# Side-chain substitutions in a minibinder against RecX

The starting design was a 66-residue minibinder, modelled with two helices lying across a helical face of the regulatory protein RecX from Pasteurellaceae. All structures and binding outcomes here came from computation, not experiment.

Target sequence: MGFLDGLGKLAGAAMNEIKEAGERSKVYKQEMLDKSDYELARIFKRDNSLSPIRAGAALQELKSRGYNQDEIKEMVRNA

Starting binder: SERERRRRRLRAIIEEWEGRRKRLRAFEAIAKREGVASSEFLEDYDNLIGQMNAFLDFARALLRDD

A model of the two together, with the target as the first chain:
């Protein structure tokens, strides 16, 4: 009884929450495509505590450009 | 020190977002089991979880090296 009630309440609200977060995630992904390596590193440095998802998008873009973890760490240190 | 304050903030953020990721993963499993995980939902989930993973993996690496 309580388990099934929890599923019912969770499904509707959670689906909408994930849809909204997913839309923001897609926007962040697109925003990163036009940014320089320096600006991407600056995004992580400034946003890691305020918007981990946006910081994650910047990291994904740097990785897609071929930078490894150590290179990204140095870029963030210098940004 | 400033370094120790930055590390404490980063550790707290990691813990919070590991919790959020755990809850998101649990919901995805339920949605699949119940047959309500549309292709649109799974695409949204994949984008979101990917960005969470990228952040958490890198943030944990910063703590390990610092």
């Amino acid at each position: 009884m309580g388990f099934l009630d929890g599923l019912g309440k969770l499904a509707g609200a959670a689906m909408n929450e994930i849809k909204e977060a997913g839309e923001r995630s897609k926007v962040y992904k697109q925003e990163m495509l036009d940014k320089s390596d320096y600006e991407l590193a600056r995004i992580f440095k400034r946003d890691n505590s305020l918007s981990p998802i946006r910081a994650g998008a910047a990291l994904q873009e740097l990785k897609s450009r071929g930078y490894n973890q150590d290179e990204i760490k140095e870029m963030v240190r210098n940004a | 020190s400033e370094r120790e304050r930055r590390r404490r903030r980063l550790r707290a953020i990691i813990e919070e977002w590991e919790g959020r990721r755990k809850r998101l993963r649990a919901f995805e499993a339920i949605a699949k089991r119940e047959g309500v995980a549309s292709s649109e939902f799974l695409e949204d989930y994949d984008n979101l979880i990917g960005q969470m993973n990228a952040f958490l993996d890198f943030a944990r690496a910063l703590l390990r090296d610092d």

On the binder's first helix, Ile13 and Trp17 sat against the target's Ser49, Pro52 and Ile53, while Leu24 and Phe27 lay by its Ile18. The second helix ran from Phe41, on the target's Met15 and Ile18, through a polar stretch facing its Ser25 and Lys26, to Phe55, Phe58 and Leu62 around its Phe44. Each candidate was compared with the baseline, meaning the best design up to that point.

## p.Glu43Gln

The predicted binding verdict for p.Glu43Gln was steady. The binder's Glu43 had rested against the target's Lys26, whereas the uncharged glutamine found no lasting partner. That contact appeared dispensable, and the starting design remained the baseline.

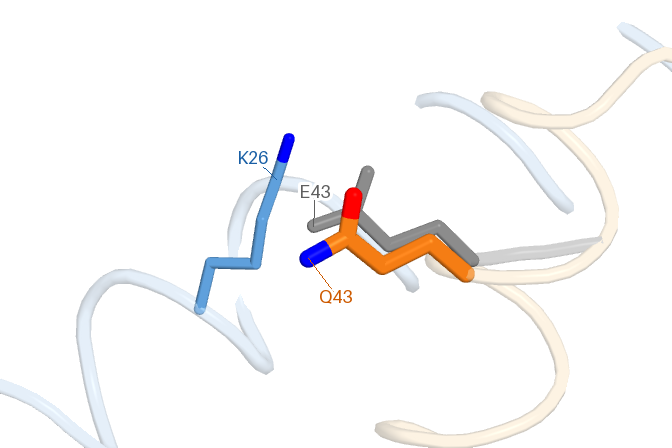
p.Glu43Gln beside the target's Lys26, with the old side chain gray, the new one orange and target residues blue. These views use one predicted model apiece and draw its polar contacts as dashes; the description keeps to bonds found in a majority of the models.

## p.Trp17Gln

For binding to RecX, p.Trp17Gln was computed to be favorable. Tryptophan had covered the target's Pro52 and Ile53, and glutamine kept only Pro52. However, the binder's Ile13 now reached Pro52 too, and its Arg20 formed a salt bridge with the target's Glu17, albeit near the like-charged target Arg24. Removing the bulky ring may have let the first helix settle more comfortably. This candidate became the baseline.

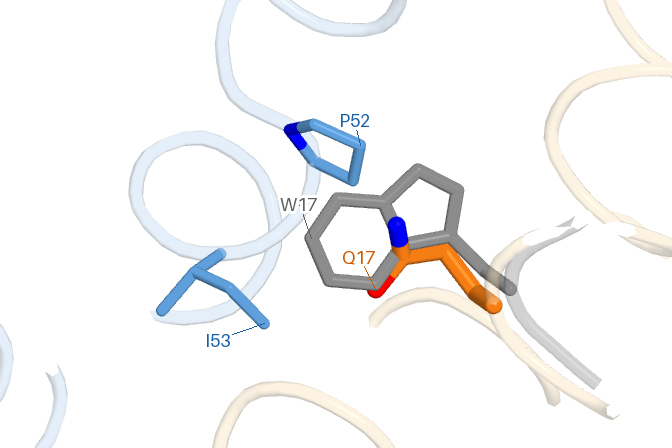
p.Trp17Gln with the target's Pro52 and Ile53.

## p.Asp65Leu

p.Asp65Leu left the binder about equally potent in the prediction. Aspartate had formed a salt bridge with the target's Lys73 while sitting near its negative Asp70. Leucine engaged neither, so losing an attraction and a repulsion together may have cancelled out. The substitution was not kept.

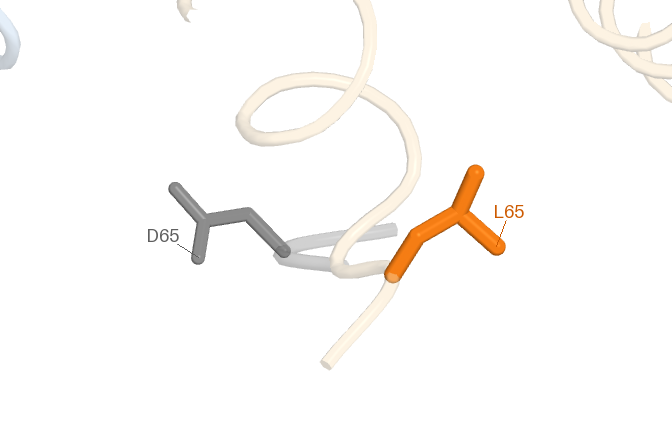
p.Asp65Leu, with the old binder laid onto the new pose and no target residue near enough to draw.

## p.Phe41Trp

On this prediction, p.Phe41Trp made binding no different. Tryptophan preserved phenylalanine's packing on the target's Met15 and Ile18, and its ring NH added a hydrogen bond to the Met15 backbone. The binder's Asp44 gained a salt bridge to the target's Lys19, but its Arg20 and Leu24 let go of the target's Glu17. Gains and losses seemed to balance, and Phe41 stayed.

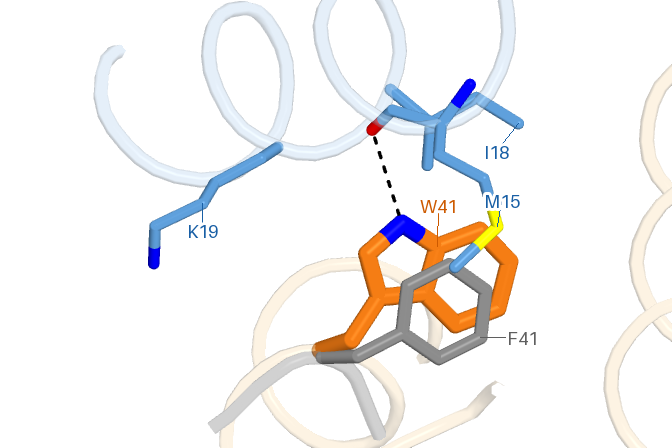
p.Phe41Trp with the target's Met15, Ile18 and Lys19.

## p.Ala54Val

With p.Ala54Val, the modelled binder gripped the target about as well as before. Alanine had sat on the target's Gly56, while the branched valine leaned on its Leu59 and Gln60. The binder's Phe55 picked up the target's Ala55, but its Gly50 lost a backbone hydrogen bond to Gln60. The extra bulk apparently just traded contacts, and it was not adopted.

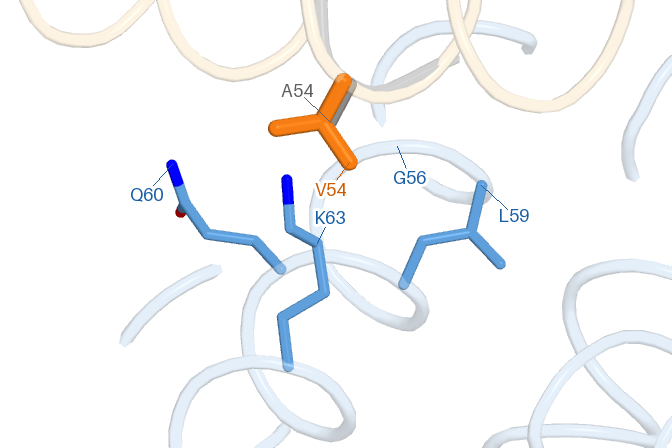
p.Ala54Val among the target's Gly56, Leu59, Gln60 and Lys63.

## p.Asn47Ala

The p.Asn47Ala form was predicted to perform better than the baseline. Asparagine had a hydrogen bond involving backbone with the target's Ser25, whereas alanine only grazed the target's Gly22, Ser25 and Lys26. The binder's Asp44 gained packing on the target's Lys19, and its Glu43 slipped off Lys26.

The contacts did not clearly explain the gain. Alanine favors helices and is cheaper to shield from water than an amide, so either property might have helped. The new baseline carried both p.Trp17Gln and p.Asn47Ala.

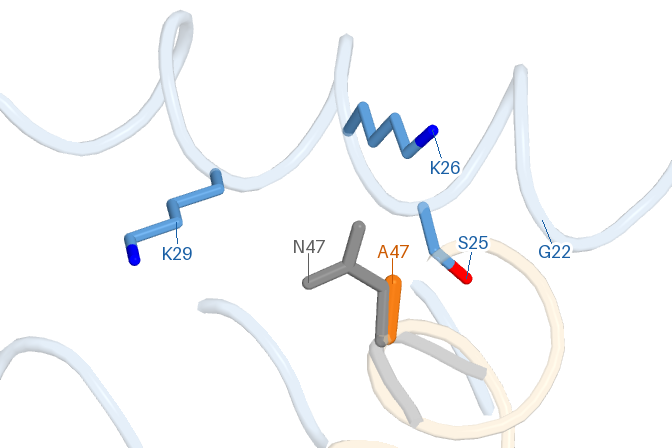
p.Asn47Ala facing the target's Gly22, Ser25, Lys26 and Lys29.

## p.Gln51Pro

The computed verdict on p.Gln51Pro was no real change. Glutamine had hydrogen-bonded to the side chain and backbone of the target's Ser25 and packed on its Ile53, Gly56 and Ala57. Proline lost those bonds but touched Ile53, Gly56 and Gln60. The binder's Ala47 gained a backbone hydrogen bond with Ser25, perhaps compensating. Proline usually strains a helix, so this tolerance was surprising. Gln51 was retained.

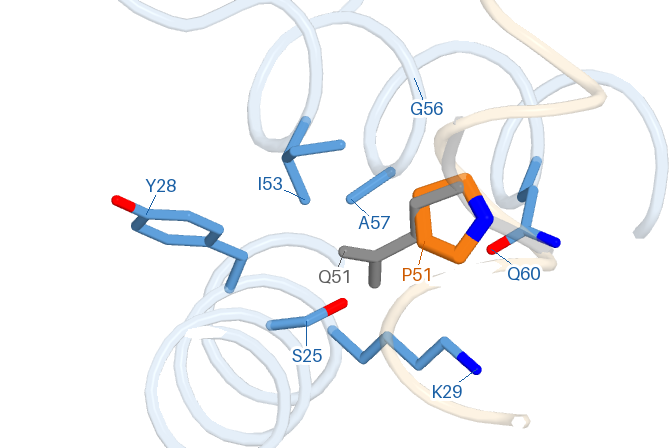
p.Gln51Pro with the target's Ser25, Tyr28, Lys29, Ile53, Gly56, Ala57 and Gln60.

## p.Phe58Tyr

In the model, p.Phe58Tyr was unfavorable for binding. Phenylalanine had nestled among the target's Phe44, Leu59, Gln69, Ile72, Lys73 and Val76. Tyrosine kept most of these but lost Val76, and the binder's Leu62 came away from Lys73. A hydroxyl probably fitted poorly in this largely greasy pocket, and a new salt bridge from the binder's Glu43 to the target's Lys26 did not make up for it. The candidate was dropped.

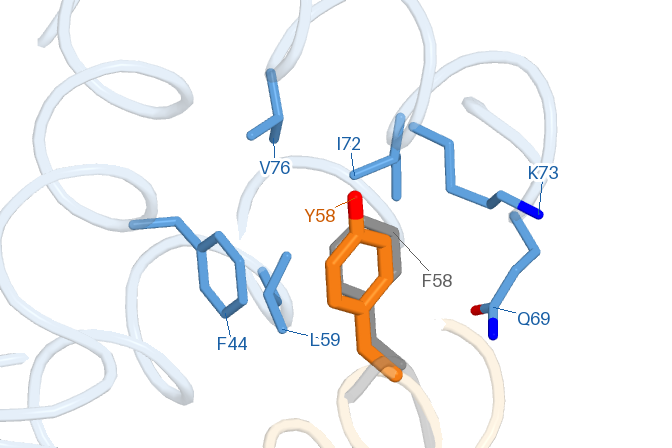
p.Phe58Tyr among the target's Phe44, Leu59, Gln69, Ile72, Lys73 and Val76.

## p.Asp44His

p.Asp44His yielded a binder of similar expected potency. Histidine kept aspartate's packing on the target's Ile18, Lys19 and Gly22 and added Glu23, but gave up the salt bridge to Lys26. The binder's Glu43 took over that bridge, which may explain the tolerance. The baseline stood.

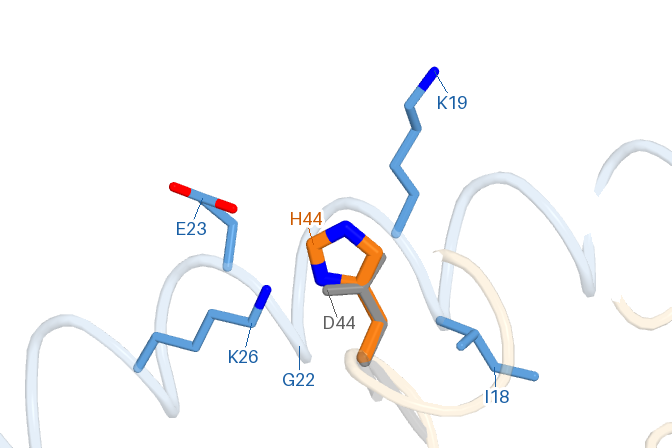
p.Asp44His with the target's Ile18, Lys19, Gly22, Glu23 and Lys26.

## p.Asp46Gly

By this prediction, p.Asp46Gly made binding neither stronger nor weaker. Neither residue held a persistent target contact at this second-helix position, so the interface had little to lose. Asp46 stayed.

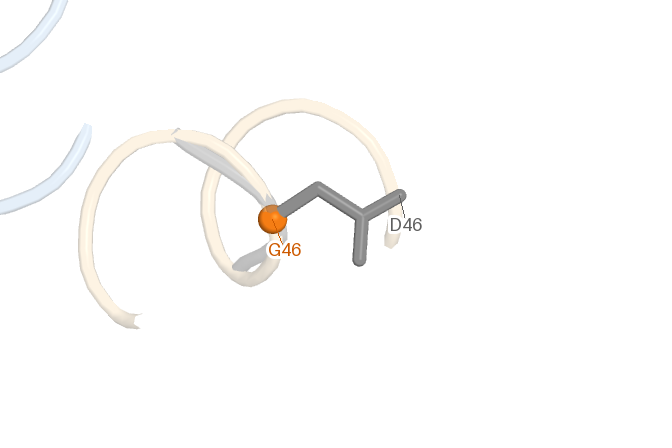
p.Asp46Gly, with no target residue close enough to show.

## p.Leu48Phe

With p.Leu48Phe, the predicted grip was much the same. Both side chains packed on the target's Ala21 and Ile53. The site seemed to accept either hydrophobic shape without rewarding the larger one, and leucine was kept.

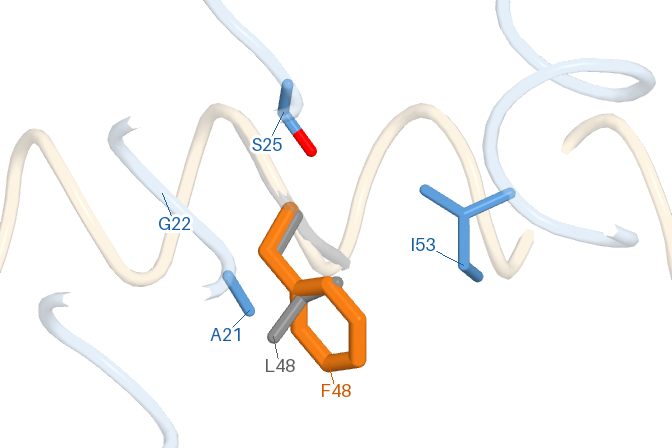
p.Leu48Phe with the target's Ala21, Gly22, Ser25 and Ile53.

## p.Phe27Val

The p.Phe27Val form was computed to be on a par with the baseline. Valine no longer reached the target's Ala11 but still covered its Ala14, Met15 and Ile18. A smaller hydrophobe apparently sufficed here, though it was not carried forward.

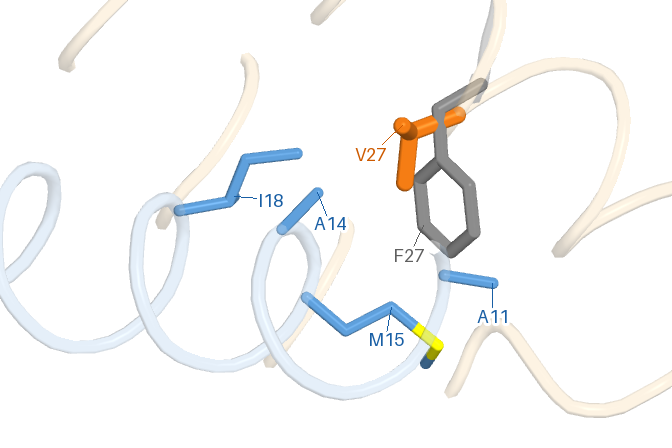
p.Phe27Val against the target's Ala11, Ala14, Met15 and Ile18.

## p.Gly50Tyr

For p.Gly50Tyr, the modelled binding verdict was level. Glycine's backbone hydrogen bond to the target's Gln60 disappeared, and tyrosine merely brushed that residue. The binder's Gln51 lost the target's Gly56, while its Ala47 gained the target's Lys26. The ring seemed to find room but no useful surface, and the baseline was unchanged.

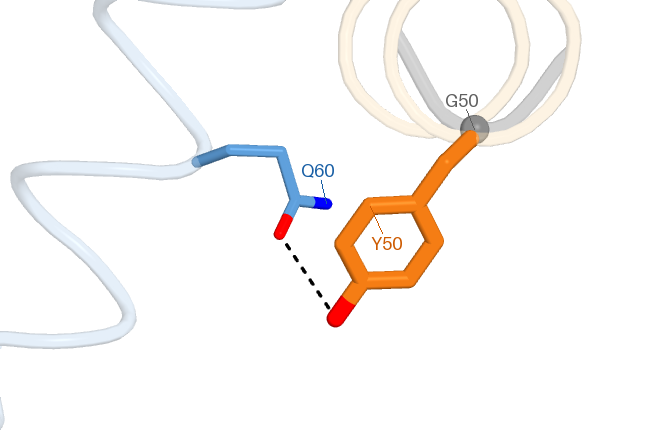
p.Gly50Tyr beside the target's Gln60.

## p.Glu43Ala

p.Glu43Ala had no appreciable predicted effect on binding. In this baseline, glutamate only skimmed the target's Lys26, as did alanine, and the binder's Ala47 gained packing there. Together with the glutamine result, this suggested that position 43 contributed little. Glu43 remained.

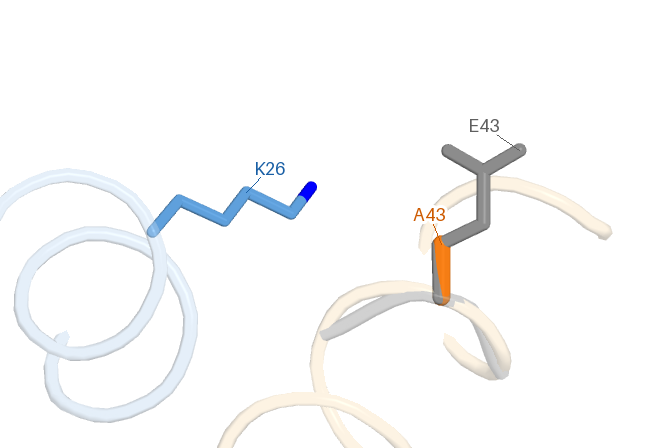
p.Glu43Ala beside the target's Lys26.

## p.Tyr45Asp

p.Tyr45Asp rendered the binder far less potent in the prediction. Tyrosine had packed on the target's Ile18, which aspartate scarcely reached. The binder's Asp44 also lost Ile18, and its Arg20 and Leu24 separated from the target's Glu17. Replacing a broad ring with a short, charged group likely uncovered a hydrophobic patch and loosened both helices around it. The substitution was discarded.

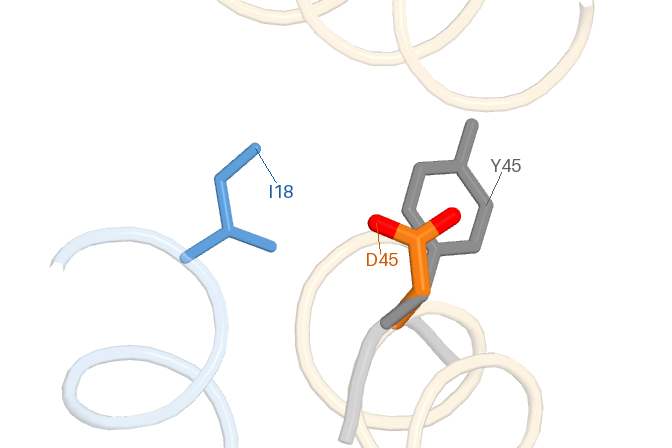
p.Tyr45Asp next to the target's Ile18.

## p.Gly50Gln

As modelled, p.Gly50Gln made no difference to binding. Glutamine hydrogen-bonded to the target's Gln60 in place of glycine's backbone bond, and the binder's Gln51 bonded to Gln60 as well. Since neither losing this link with tyrosine nor reinforcing it here mattered, it was probably a minor contributor. Gly50 stayed.

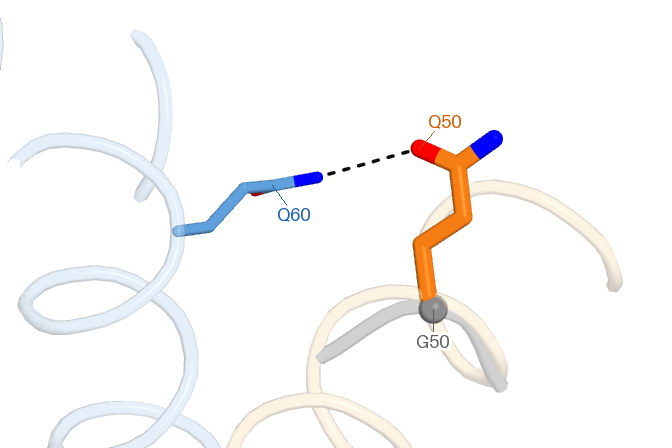
p.Gly50Gln with the target's Gln60.

## p.Leu24Lys

With p.Leu24Lys, the binder was predicted to grip far worse. Leucine had packed on the target's Glu17 and Ile18, but lysine made no stable contact, even with that glutamate nearby. The binder's Arg20 lost its salt bridge to Glu17, and its Asp44 left the target's Ile18 and Lys19, although its Phe41 gained Lys19. As at position 45, a charge seemed to disrupt the hydrophobic cover over Ile18. Leu24 was retained.

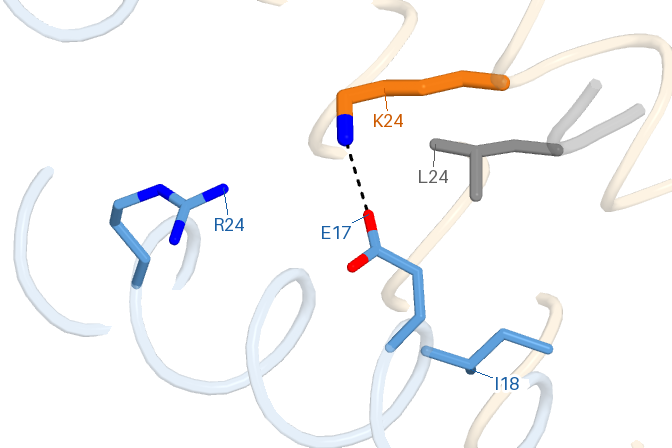
p.Leu24Lys with the target's Glu17, Ile18 and Arg24.

## p.Val36Tyr

In the prediction, the p.Val36Tyr form matched the baseline. From the loop between the binder's helices, both residues made only glancing contact with the target's Met15. The larger ring added no real packing and was not kept.

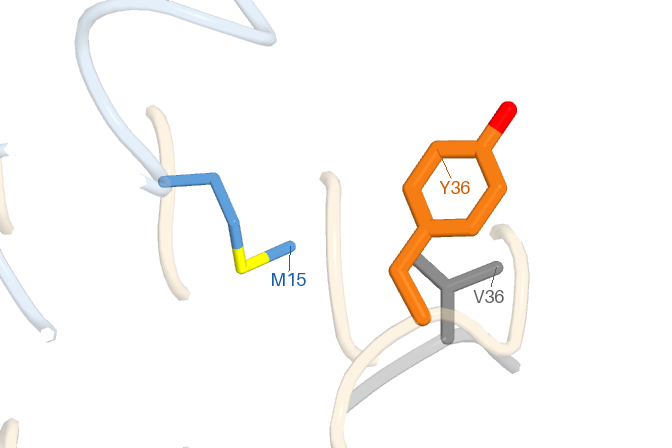
p.Val36Tyr near the target's Met15.

## p.Asp57Gly

The predicted verdict for p.Asp57Gly was unchanged binding. Aspartate and glycine alike hardly met the target's Gln69, suggesting that this second-helix position lay at the fringe of the interface. The baseline held.

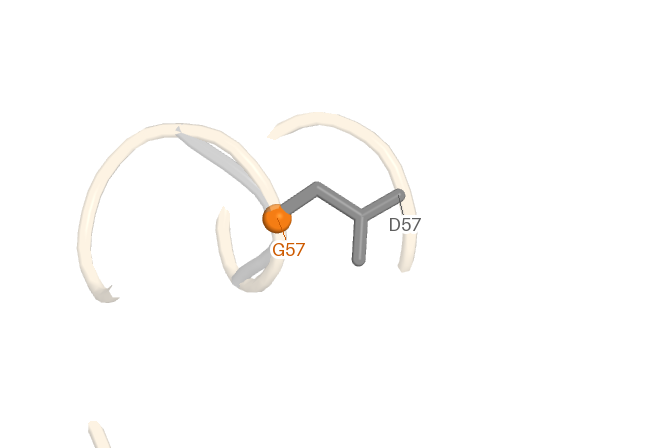
p.Asp57Gly, with no target residue within drawing distance.

## The resulting design

The best design overall combined p.Trp17Gln and p.Asn47Ala. It was predicted to bind better than the start, with a confidently modelled interface.

Final binder: SERERRRRRLRAIIEEQEGRRKRLRAFEAIAKREGVASSEFLEDYDALIGQMNAFLDFARALLRDD

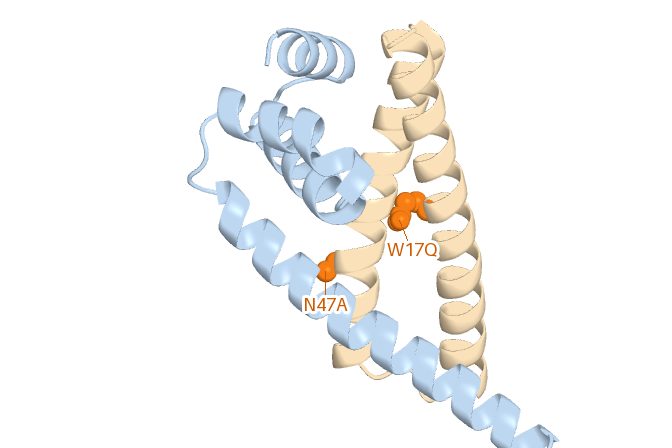
The final complex, with the target pale blue, the binder pale orange and the side chains that differ from the start as orange spheres.

## What RecX wants from a binder

The predictions favored hydrophobic cover over the target's Ile18, supplied by the binder's Leu24 and Tyr45 with Phe27 and Phe41 alongside. They also favored phenylalanine over tyrosine at binder position 58, in the pocket lined by the target's Phe44, Leu59, Ile72 and Val76. The binder's Phe55, Leu62 and Met52 added nonpolar contacts but were never varied.

Smaller side chains did better at two binder positions: glutamine at 17, by the target's Pro52, and alanine at 47, opposite its Gly22 and Ser25. Positions 27, 41 and 48 accepted other hydrophobes, while the polar contacts tested at 43, 44, 50, 51 and 65 were individually replaceable.

The things to avoid, on these predictions, were charged residues at binder positions 24 and 45 and a hydroxyl on the ring at 58. Added bulk or extra hydrogen bonds elsewhere brought no computed gain.